Interviewer: The target is an N-acetyltransferase domain-containing protein from Candidatus Peregrinibacteria, possibly just one domain of it, and the binder is a nanobody.

Target: MMEEHVHCRKAVPGDEHAVSALAKRLEIHEGDDPSLAMHRGFLFYAKPEEVYRQRFSISQYCFIAEQEGEIVGALVAHDRGELEELGASLKYPRALVEYLFSLQYPHWIYIDELAVHPGHQHHGIGQHLYDFAFGNVPGSVLLAGISHDPIPNEASLHFFTKNGHTLLTELQEGEWLCGIYGRTIT

Starting design: QVQLQESGGGLVMTGGSLRLSCAVSGRSLFNLKVAWFRQAPGKEREFVSGMIVFSGKTYSADSVKDRFTISRDKTKNTVYLQMNSLKPEDTAVYYCAATPFPFGGDPTSPSSYDYWGQGTQVTVSS

A model of the two together, with the target as the first chain:
Amino acid sequence: MMEEHVHCRKAVPGDEHAVSALAKRLEIHEGDDPSLAMHRGFLFYAKPEEVYRQRFSISQYCFIAEQEGEIVGALVAHDRGELEELGASLKYPRALVEYLFSLQYPHWIYIDELAVHPGHQHHGIGQHLYDFAFGNVPGSVLLAGISHDPIPNEASLHFFTKNGHTLLTELQEGEWLCGIYGRTIT
Amino acid sequence: QVQLQESGGGLVMTGGSLRLSCAVSGRSLFNLKVAWFRQAPGKEREFVSGMIVFSGKTYSADSVKDRFTISRDKTKNTVYLQMNSLKPEDTAVYYCAATPFPFGGDPTSPSSYDYWGQGTQVTVSS
């Protein structure tokens, strides 16, 4: 049965239109029920296509999931060197940048975004992407920033804690409170 | 690409009122933090008033908080600055600025905002 087959691969330049469209489906919108957004997962802001293209051209940690020729999921992640290469074009909150670059781990990977098409969320696509991306990165510390306030991202919290991430710290950026959840890969 | 266009500036007498508009194109206003800054000749750009649109939370500089009100119109994707009881010291070019939530940090700092309009002149005469 082909409808349950999910194929993961490296994201490359050319994928950015479909990934941007996917991310826009996950943005919170005016009129959305906040409690529903918390449980389904959400983004505050979907990246523009050109930002995804840049990330895909320089990163070894960006992946997509396809089902029946449609991109149904994406994972965007970066290690320290990739974030350094992005430099000023990196638009992370200042507190996050300061935290990540203070880290003394030999190798860490920051998981910027894990997005799954809303119509496909019950098929384990997020788990497939996560396993594909990080199945062979021994010695790495995986880090995710998960919103705690003003809107908790309960879906992300559940996903990353199920995968062995634990809270390392909280970062405050204006009204945004973000928990940093880490996992050491042995 | 986010683009911002200010309008509504002009010449007004002391004690008068003006409403400035900042029309936003390229993105929904809902996902943005929006602020007004002003710059008088020979001075640095200073924060006036700002809004985190999805929460409705607003901020204003102490010098204007009793006289200026920031608001928005969802159907026009536009942010407004209602300026009442205008004084000669309010004379400046007024700029609209925006950045996506949660980026930027300090809402009163110009460096917190990625996108800027061209400015609109407000002149308050005695």
């Amino acid at each position: 049965m082909m409808e349950e087959h999910v194929h993961c691969r490296k994201a490359v330049p050319g994928d950015e239109h479909a990934v941007s469209a996917l991310a826009k489906r996950l943005e919170i919108h005016e009129g959305d029920d906040p409690s529903l957004a918390m449980h389904r997962g959400f983004l505050f802001y979907a990246k523009p296509e050109e930002v995804y293209r840049q990330r895909f051209s320089i990163s070894q940690y960006c992946f997509i999931a396809e089902q029946e020729g449609e991109i149904v999921g994406a994972l965007v992640a970066h290690d320290r060197g990739e974030l350094e290469e992005l430099g000023a074009s990196l638009k992370y909150p200042r507190a996050l940048v300061e935290y990540l670059f203070s880290l003394q781990y030999p190798h860490w990977i920051y998981i910027d975004e894990l997005a799954v098409h809303p119509g496909h969320q019950h098929h384990g696509i997020g788990q497939h992407l996560y396993d594909f991306a990080f199945g062979n990165v021994p010695g790495s510390v995986l880090l995710a920033g998960i919103s705690h306030d003003p809107i908790p991202n309960e879906a992300s919290l559940h996903f990353f804690t199920k995968n062995g991430h634990t809270l390392l710290t909280e970062l405050q950026e204006g009204e945004w409170l973000c928990g940093i959840y880490g996992r050491t890969i042995t | 690409q986010v683009q911002l266009q200010e309008s509504g500036g002009g010449l007004v007498m002391t004690g008068g009122s003006l409403r400035l508009s900042c029309a936003v194109s390229g993105r929904s206003l809902f996902n943005l933090k929006v602020a007004w800054f002003r710059q008088a000749p020979g001075k640095e750009r200073e924060f006036v008033s700002g809004m985190i649109v999805f929460s409705g939370k607003t901020y204003s500089a102490d010098s204007v908080k009793d006289r200026f009100t920031i608001s928005r119109d969802k159907t026009k994707n536009t942010v407004y600055l209602q300026m009442n009881s205008l004084k000669p010291e309010d004379t400046a070019v007024y700029y609209c600025a925006a950045t996506p939530f949660p980026f930027g940090g300090d809402p009163t700092s110009p460096s917190s905002y990625d996108y800027w309009g061209q400015g609109t002149q407000v002149t308050v005469s005695s």

How does the nanobody sit?

Designer: All the structures and outcomes here come from a prediction model, and real binding may differ. Numbering runs sequentially along each chain, with no antibody scheme.

The binder grips mostly target loops. In CDR1, R27 forms a salt bridge with target E27, F30 lies against I28, H29 and E30, and N31 hydrogen-bonds to the backbone of I28 and F44. CDR2 reaches target F44, P150 and E175. CDR3 spreads P100 through F103 across the target's F44, Y45, P150, W176 and K91 to P93. Binder R72 and K74, in the framework, pair with target E30, and binder D114 with target K91.

Interviewer: Is F103Q, in CDR3, a gain, a loss or neutral for binding?

Designer: A predicted gain, so this candidate becomes the working design. The phenylalanine covers target Y45, K91, Y92 and P93, while glutamine touches only K91. However, binder R27 gains a hydrogen bond to the target's A46 backbone, and binder P102 reaches target P93. Removing the ring may let the neighbours settle better.

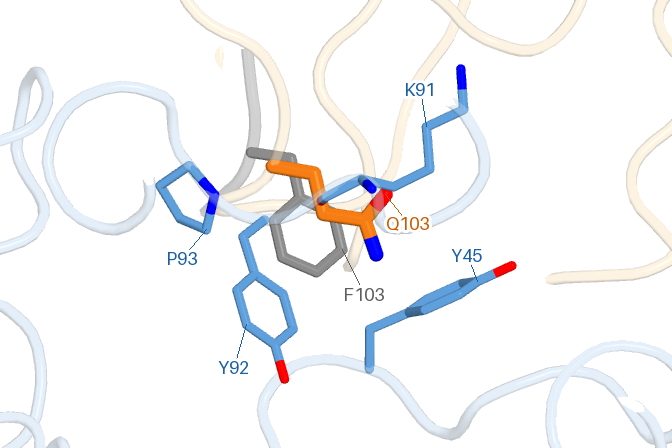
F103Q beside target Y45, K91, Y92 and P93, with the old side chain gray, the new one orange and target residues blue. Each close-up shows one of several predicted models, with close polar atoms joined by dashes; some don't hold up in repeat predictions, and the text doesn't count them.

Interviewer: With F30L, F101L and P102Q together, does the binder retain less affinity?

Designer: Yes, far less is predicted, and we keep the working design. The model can no longer place the binder reliably. The changes remove CDR1's ring from target I28 to E30, along with the CDR3 ring and proline that meet target F44 and W176. This candidate can't tell us which matters most.

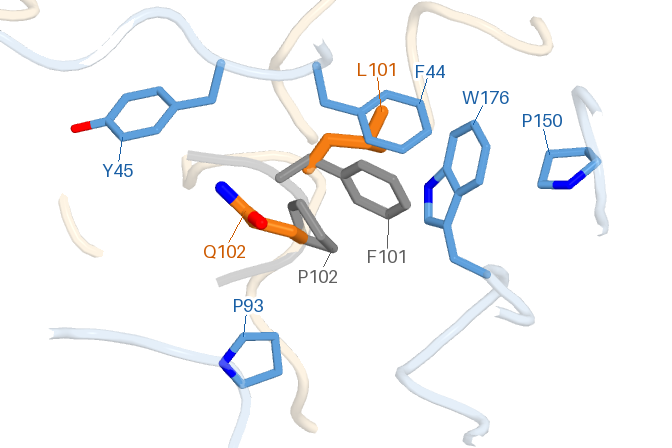
F101L and P102Q near target F44, Y45, P93, P150 and W176.

Interviewer: Does S55R, in CDR2, strengthen the hold?

Designer: No, predicted binding stays roughly where it was, so serine stays. Its hydrogen bond to target E175 gives way to a salt bridge, and the arginine also touches target P150. The cost of ordering and desolvating a long, charged side chain may cancel the benefit.

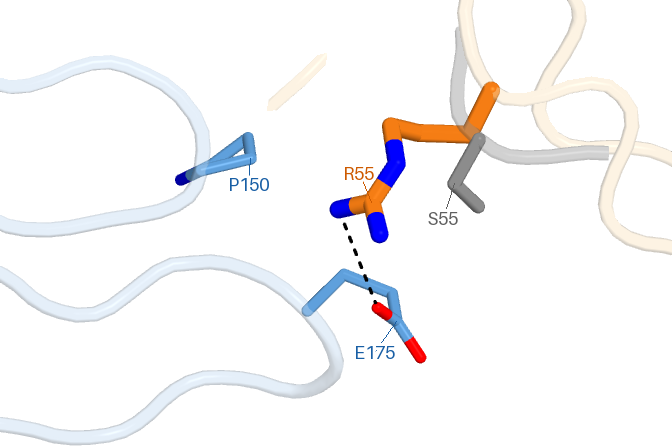
S55R with target P150 and E175.

Interviewer: Should we expect an improvement from F30L alone?

Designer: No, expect a steep decline, and we keep phenylalanine. Without that ring against target I28, H29 and E30, the binding pose becomes uncertain. Leucine is hydrophobic too, so the site probably needs a broad, flat surface. This change could suffice to explain the earlier triple's result, though its companions may also do harm.

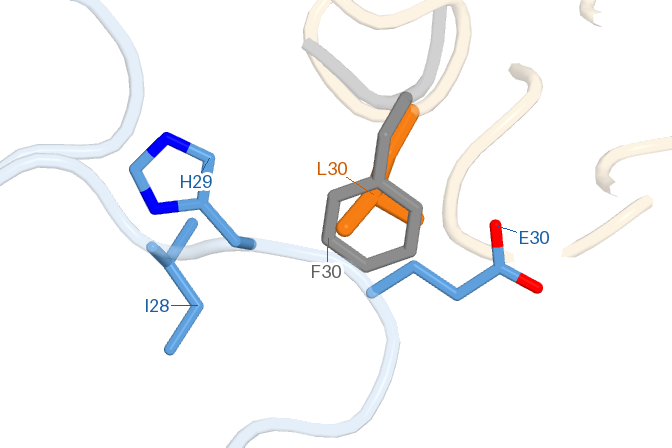
F30L next to target I28, H29 and E30.

Interviewer: How would you label I52E, in CDR2?

Designer: As a predicted gain, and it joins the working design. By now the isoleucine has no stable contact with the target. Glutamate rests against target E175 and hydrogen-bonds to its backbone, while binder S55 trades its own hydrogen bond to E175 for packing. Two glutamates might seem a poor match, but a backbone NH can donate to a carboxylate, which plausibly helps here.

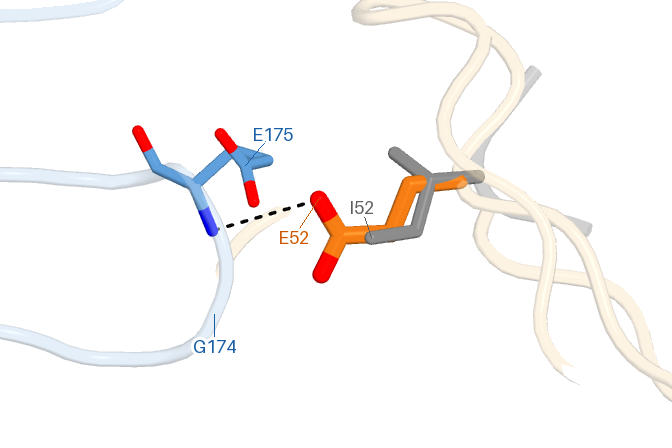
I52E alongside target G174 and E175.

Interviewer: Does a candidate with R27L, L32F and G105R hold less affinity?

Designer: Yes, much less in the prediction, so none is kept. In CDR1, leucine gives up the arginine's salt bridge to target E27 and its contacts with Y45 and A46, although the new F32 reaches Y45. In CDR3, R105 presses on target R94, which glycine only grazed. Binder F30 also loses target I28, and D114 packs less on target K91. Both the lost charge pair and the meeting of like charges are suspects.

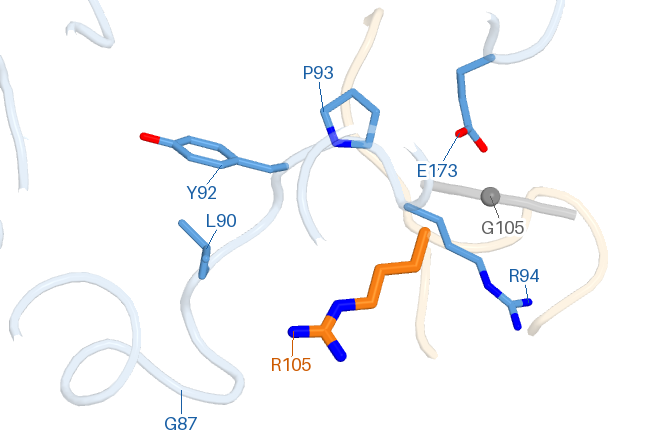
G105R among target Y92, P93, R94 and E173.

Interviewer: Do F54M, T99I and P100F tighten the grip?

Designer: Yes, modelled binding strengthens, and all three carry forward. In CDR2, methionine keeps the old ring's contacts with target F44 and P150 but lets go of I28 and I151. In CDR3, I99 meets target K91, where threonine had no lasting contact, and F100 extends the proline's packing on target Y45 to P48. Binder Q103 now hydrogen-bonds to Y45 and K74 pairs with target E30, while binder R27, E52 and D114 shed some packing. Wider nonpolar coverage by CDR3 may help, but no single change can take the credit.

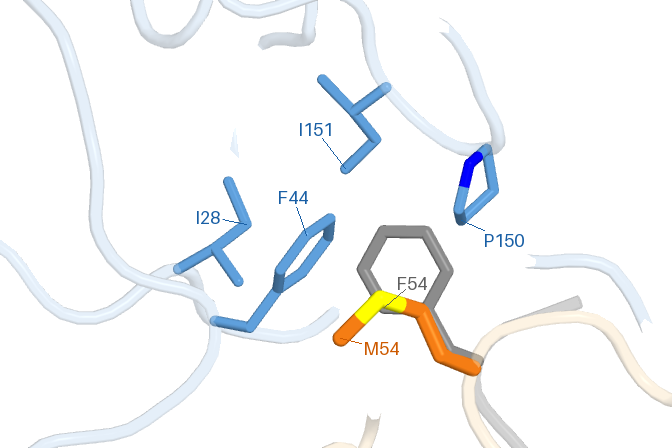
F54M with target I28, F44, P150 and I151.

Interviewer: If we introduce S55T, should the binder improve?

Designer: Yes, improvement is expected, and threonine enters the working design. Serine touches only target E175, whereas threonine also reaches P150, which binder M54 releases. Arginine reached P150 without benefit in an earlier working design, so that contact alone is no explanation. A compact, branched side chain may fill the space at less cost.

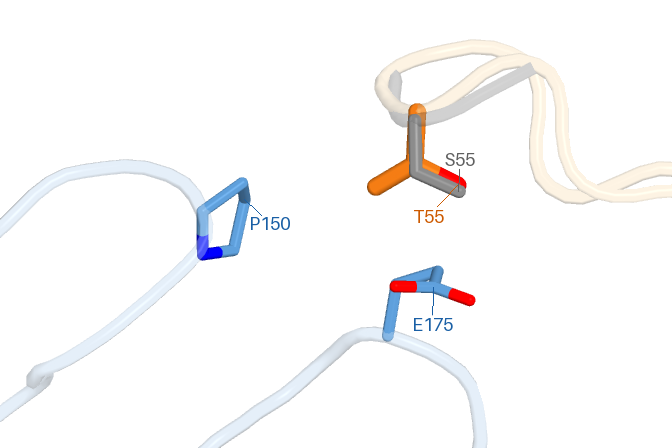
S55T near target P150 and E175.

Interviewer: Gain, loss or neutral for G104V, in CDR3?

Designer: A large predicted loss, so glycine remains. Its backbone hydrogen-bonds to the backbones of target K91 and R94. Valine loses those bonds and only skims K91 to R94 and E173. Its branched side chain probably prevents the close approach or loop shape that glycine allows.

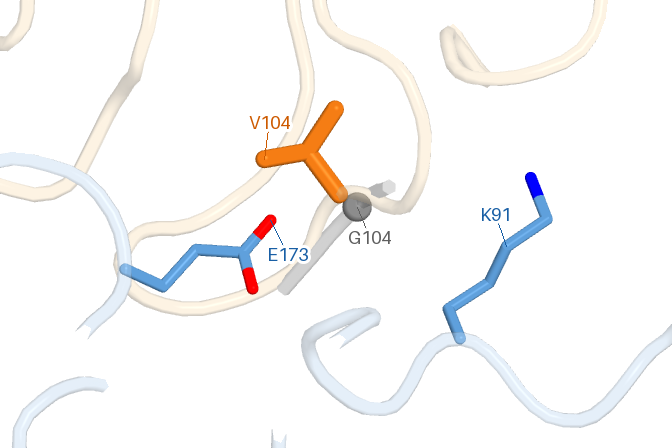
G104V beside target K91 and E173.

Interviewer: Is affinity lower with F100Y, F101L and G104K?

Designer: Yes, it is computed to be far lower, and the working design stands. Tyrosine keeps the contacts with target Y45 and P48. Leucine holds target W176 but loses F44 and P150. Lysine replaces the glycine's backbone bonds with packing on target P93, E173 and W176. CDR2 rearranges too, with E52 moving from target E175 to W176. I suspect positions 101 and 104, but their effects can't be separated here.

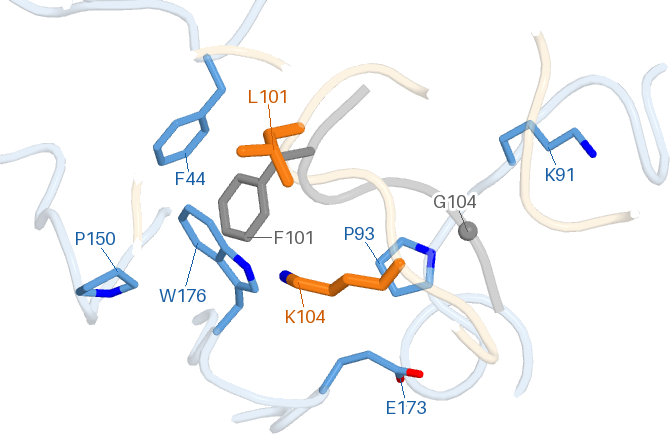
G104K and F101L amid target F44, K91, P93, P150, E173 and W176.

Interviewer: Does R27K strengthen binding?

Designer: No, it is predicted to stay about level, and we retain arginine. Lysine preserves the salt bridge to target E27 but drops the hydrogen bond to A46. Elsewhere, binder M54 regains target P150 and G104 loses its bond to target R94. The positive charge seems to matter more than which residue supplies it.

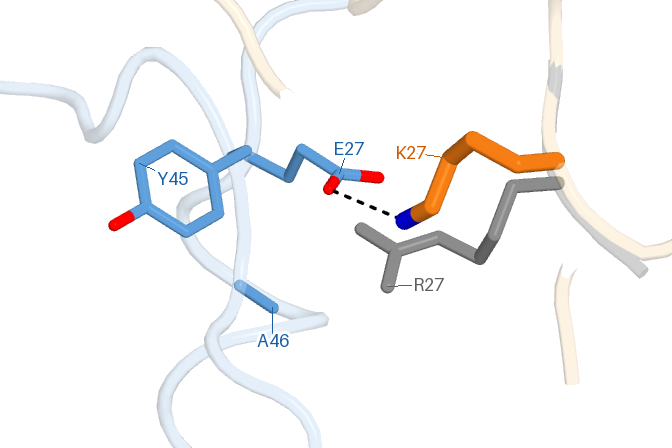
R27K with target E27, Y45 and A46.

Interviewer: Would you expect G104M to improve things?

Designer: No, I expect a decline, though milder than with valine, and glycine stays. Methionine keeps the backbone bond to target K91 and packs against it, and binder P102 picks up target Y45. The bond to R94 goes, but it also goes with R27K at no evident cost. More likely a side chain here strains the loop, and an unbranched one strains it less.

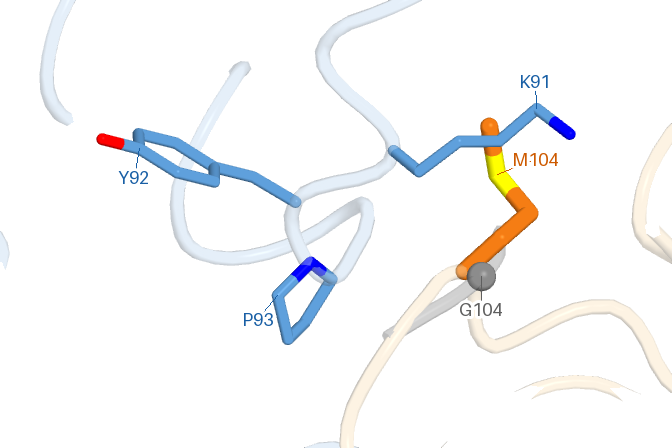
G104M next to target K91, Y92 and P93.

Interviewer: Which label fits P102A?

Designer: A predicted loss, so we keep proline. Its ring touches target F44, P93 and W176, while alanine reaches only W176. Binder Q103 also slips off target K91, and G104 loses its bond to R94. Proline probably both fills this space and braces the loop.

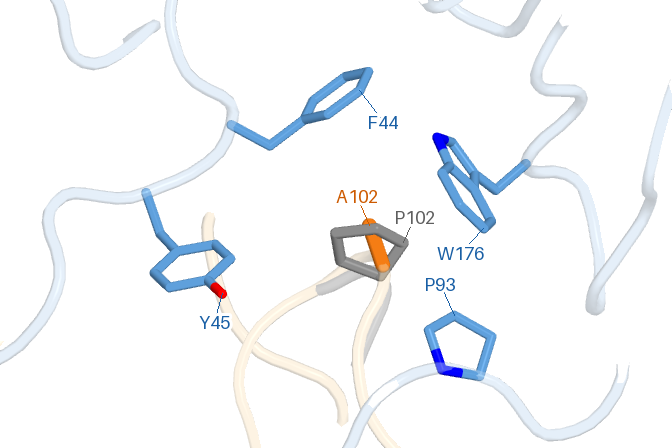
P102A among target F44, Y45, P93 and W176.

Interviewer: Does going back with Q103F leave less affinity?

Designer: Yes, less is predicted, so glutamine stays. The ring recovers target Y92 and P93, and binder G105 bonds to target E173, but the glutamine's hydrogen bond to Y45 disappears. In CDR1, R27 loses its bond to target A46, and N31 loses target E27 and the F44 backbone. Again, more packing at 103 seems to come at CDR1's expense.

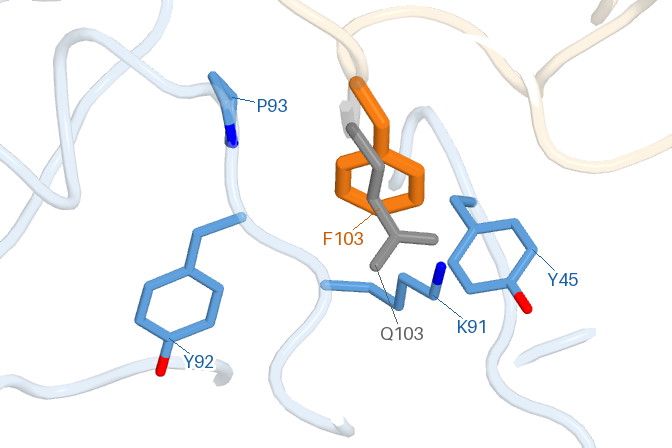
Q103F against target Y45, K91, Y92 and P93.

Interviewer: Does K57L, in CDR2, firm up the hold?

Designer: No, modelled binding hardly moves, and lysine is retained. Leucine still lies against target G174 and E175, but cannot form the salt bridge to E175. That charge pair appears dispensable, perhaps because water competes for it.

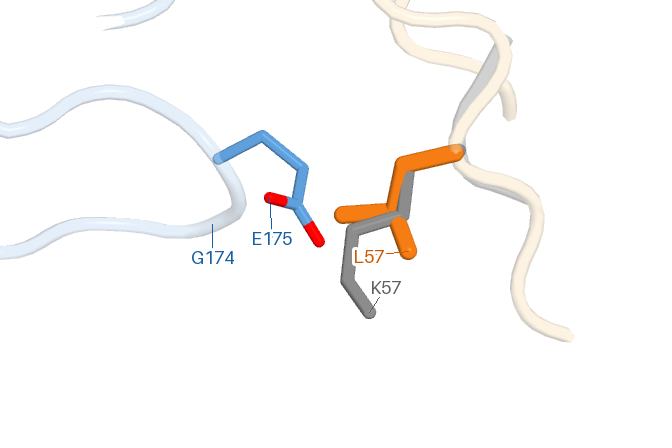
K57L with target G174 and E175.

Interviewer: Should F101L, G104M and Y113S together make a better binder?

Designer: No, expect a sharp decline, and none carries forward. The model finds no dependable pose for this CDR3. Y113 only brushed target K91, whereas F101 covered target F44, P150 and W176, and G104 paired with the target backbone. G104M alone does less harm in the prediction, so another change probably contributes. F101L is the likelier, though it never appears by itself.

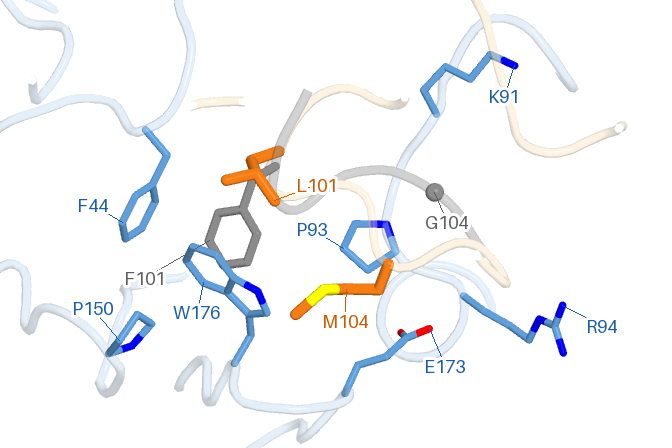
G104M and F101L near target F44, K91, R94, P150 and W176.

Interviewer: Are R27N, N31H and Y59P a gain, a loss or neutral?

Designer: A predicted loss, leaving the working design as it is. N27 gives up target E27 and A46 and just grazes K24. H31 keeps the bond to the target's I28 backbone and touches E27 and Y45, but loses the bond to F44. In CDR2, proline drops the tyrosine's faint contact with target G174, and E52 loses its bond to target E175. Any of these could contribute.

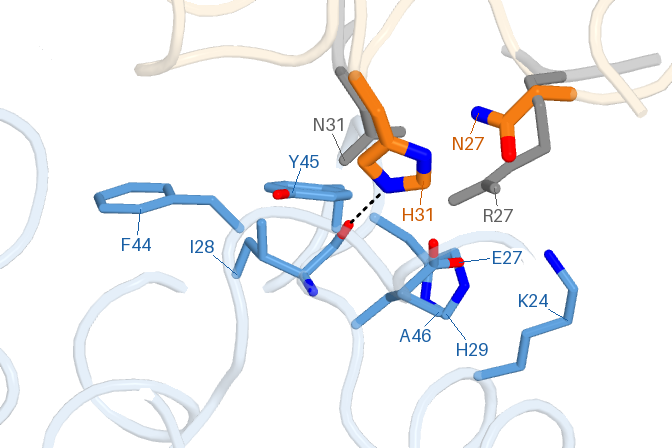
N31H and R27N with target K24, E27, I28, F44, Y45 and A46.

Interviewer: Which design comes out best overall?

Designer: The one carrying I52E, F54M, S55T, T99I, P100F and F103Q. It is predicted to bind far better than the start, with a confidently modelled interface.

Final design: QVQLQESGGGLVMTGGSLRLSCAVSGRSLFNLKVAWFRQAPGKEREFVSGMEVMTGKTYSADSVKDRFTISRDKTKNTVYLQMNSLKPEDTAVYYCAAIFFPQGGDPTSPSSYDYWGQGTQVTVSS

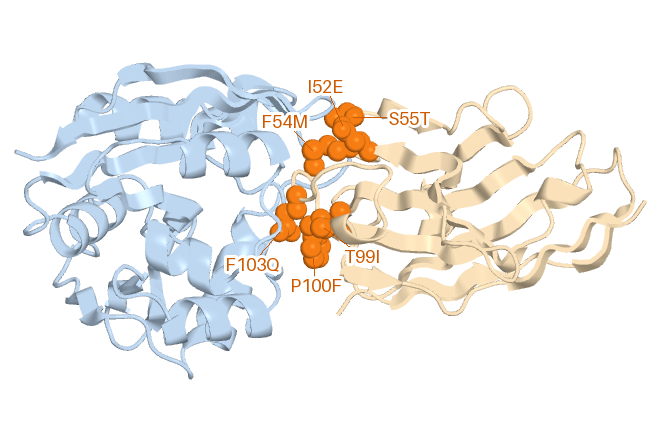
The final complex, with the target pale blue, the binder pale orange and side chains that differ from the start as orange spheres.

Interviewer: What does this target want from a binder?

Designer: In CDR1, the predictions favor an aromatic ring at 30 against target I28 to E30, and probably a positive charge at 27 for target E27 and asparagine at 31 for the target backbone. In CDR2, they favor glutamate at 52 for the target's E175 backbone and compact threonine at 55 by P150, while 57 tolerates losing its charge.

In CDR3, they favor proline at 102 and, on less direct evidence, phenylalanine at 101, both against target F44 and W176. Glutamine suits 103, beside target Y45, and glycine at 104 lets the backbone pair with the target's K91 loop. Nonpolar M54, I99 and F100 are supported only as a set. The changes to avoid are leucine at 30, alanine at 102, phenylalanine at 103 and added bulk at 104, especially valine.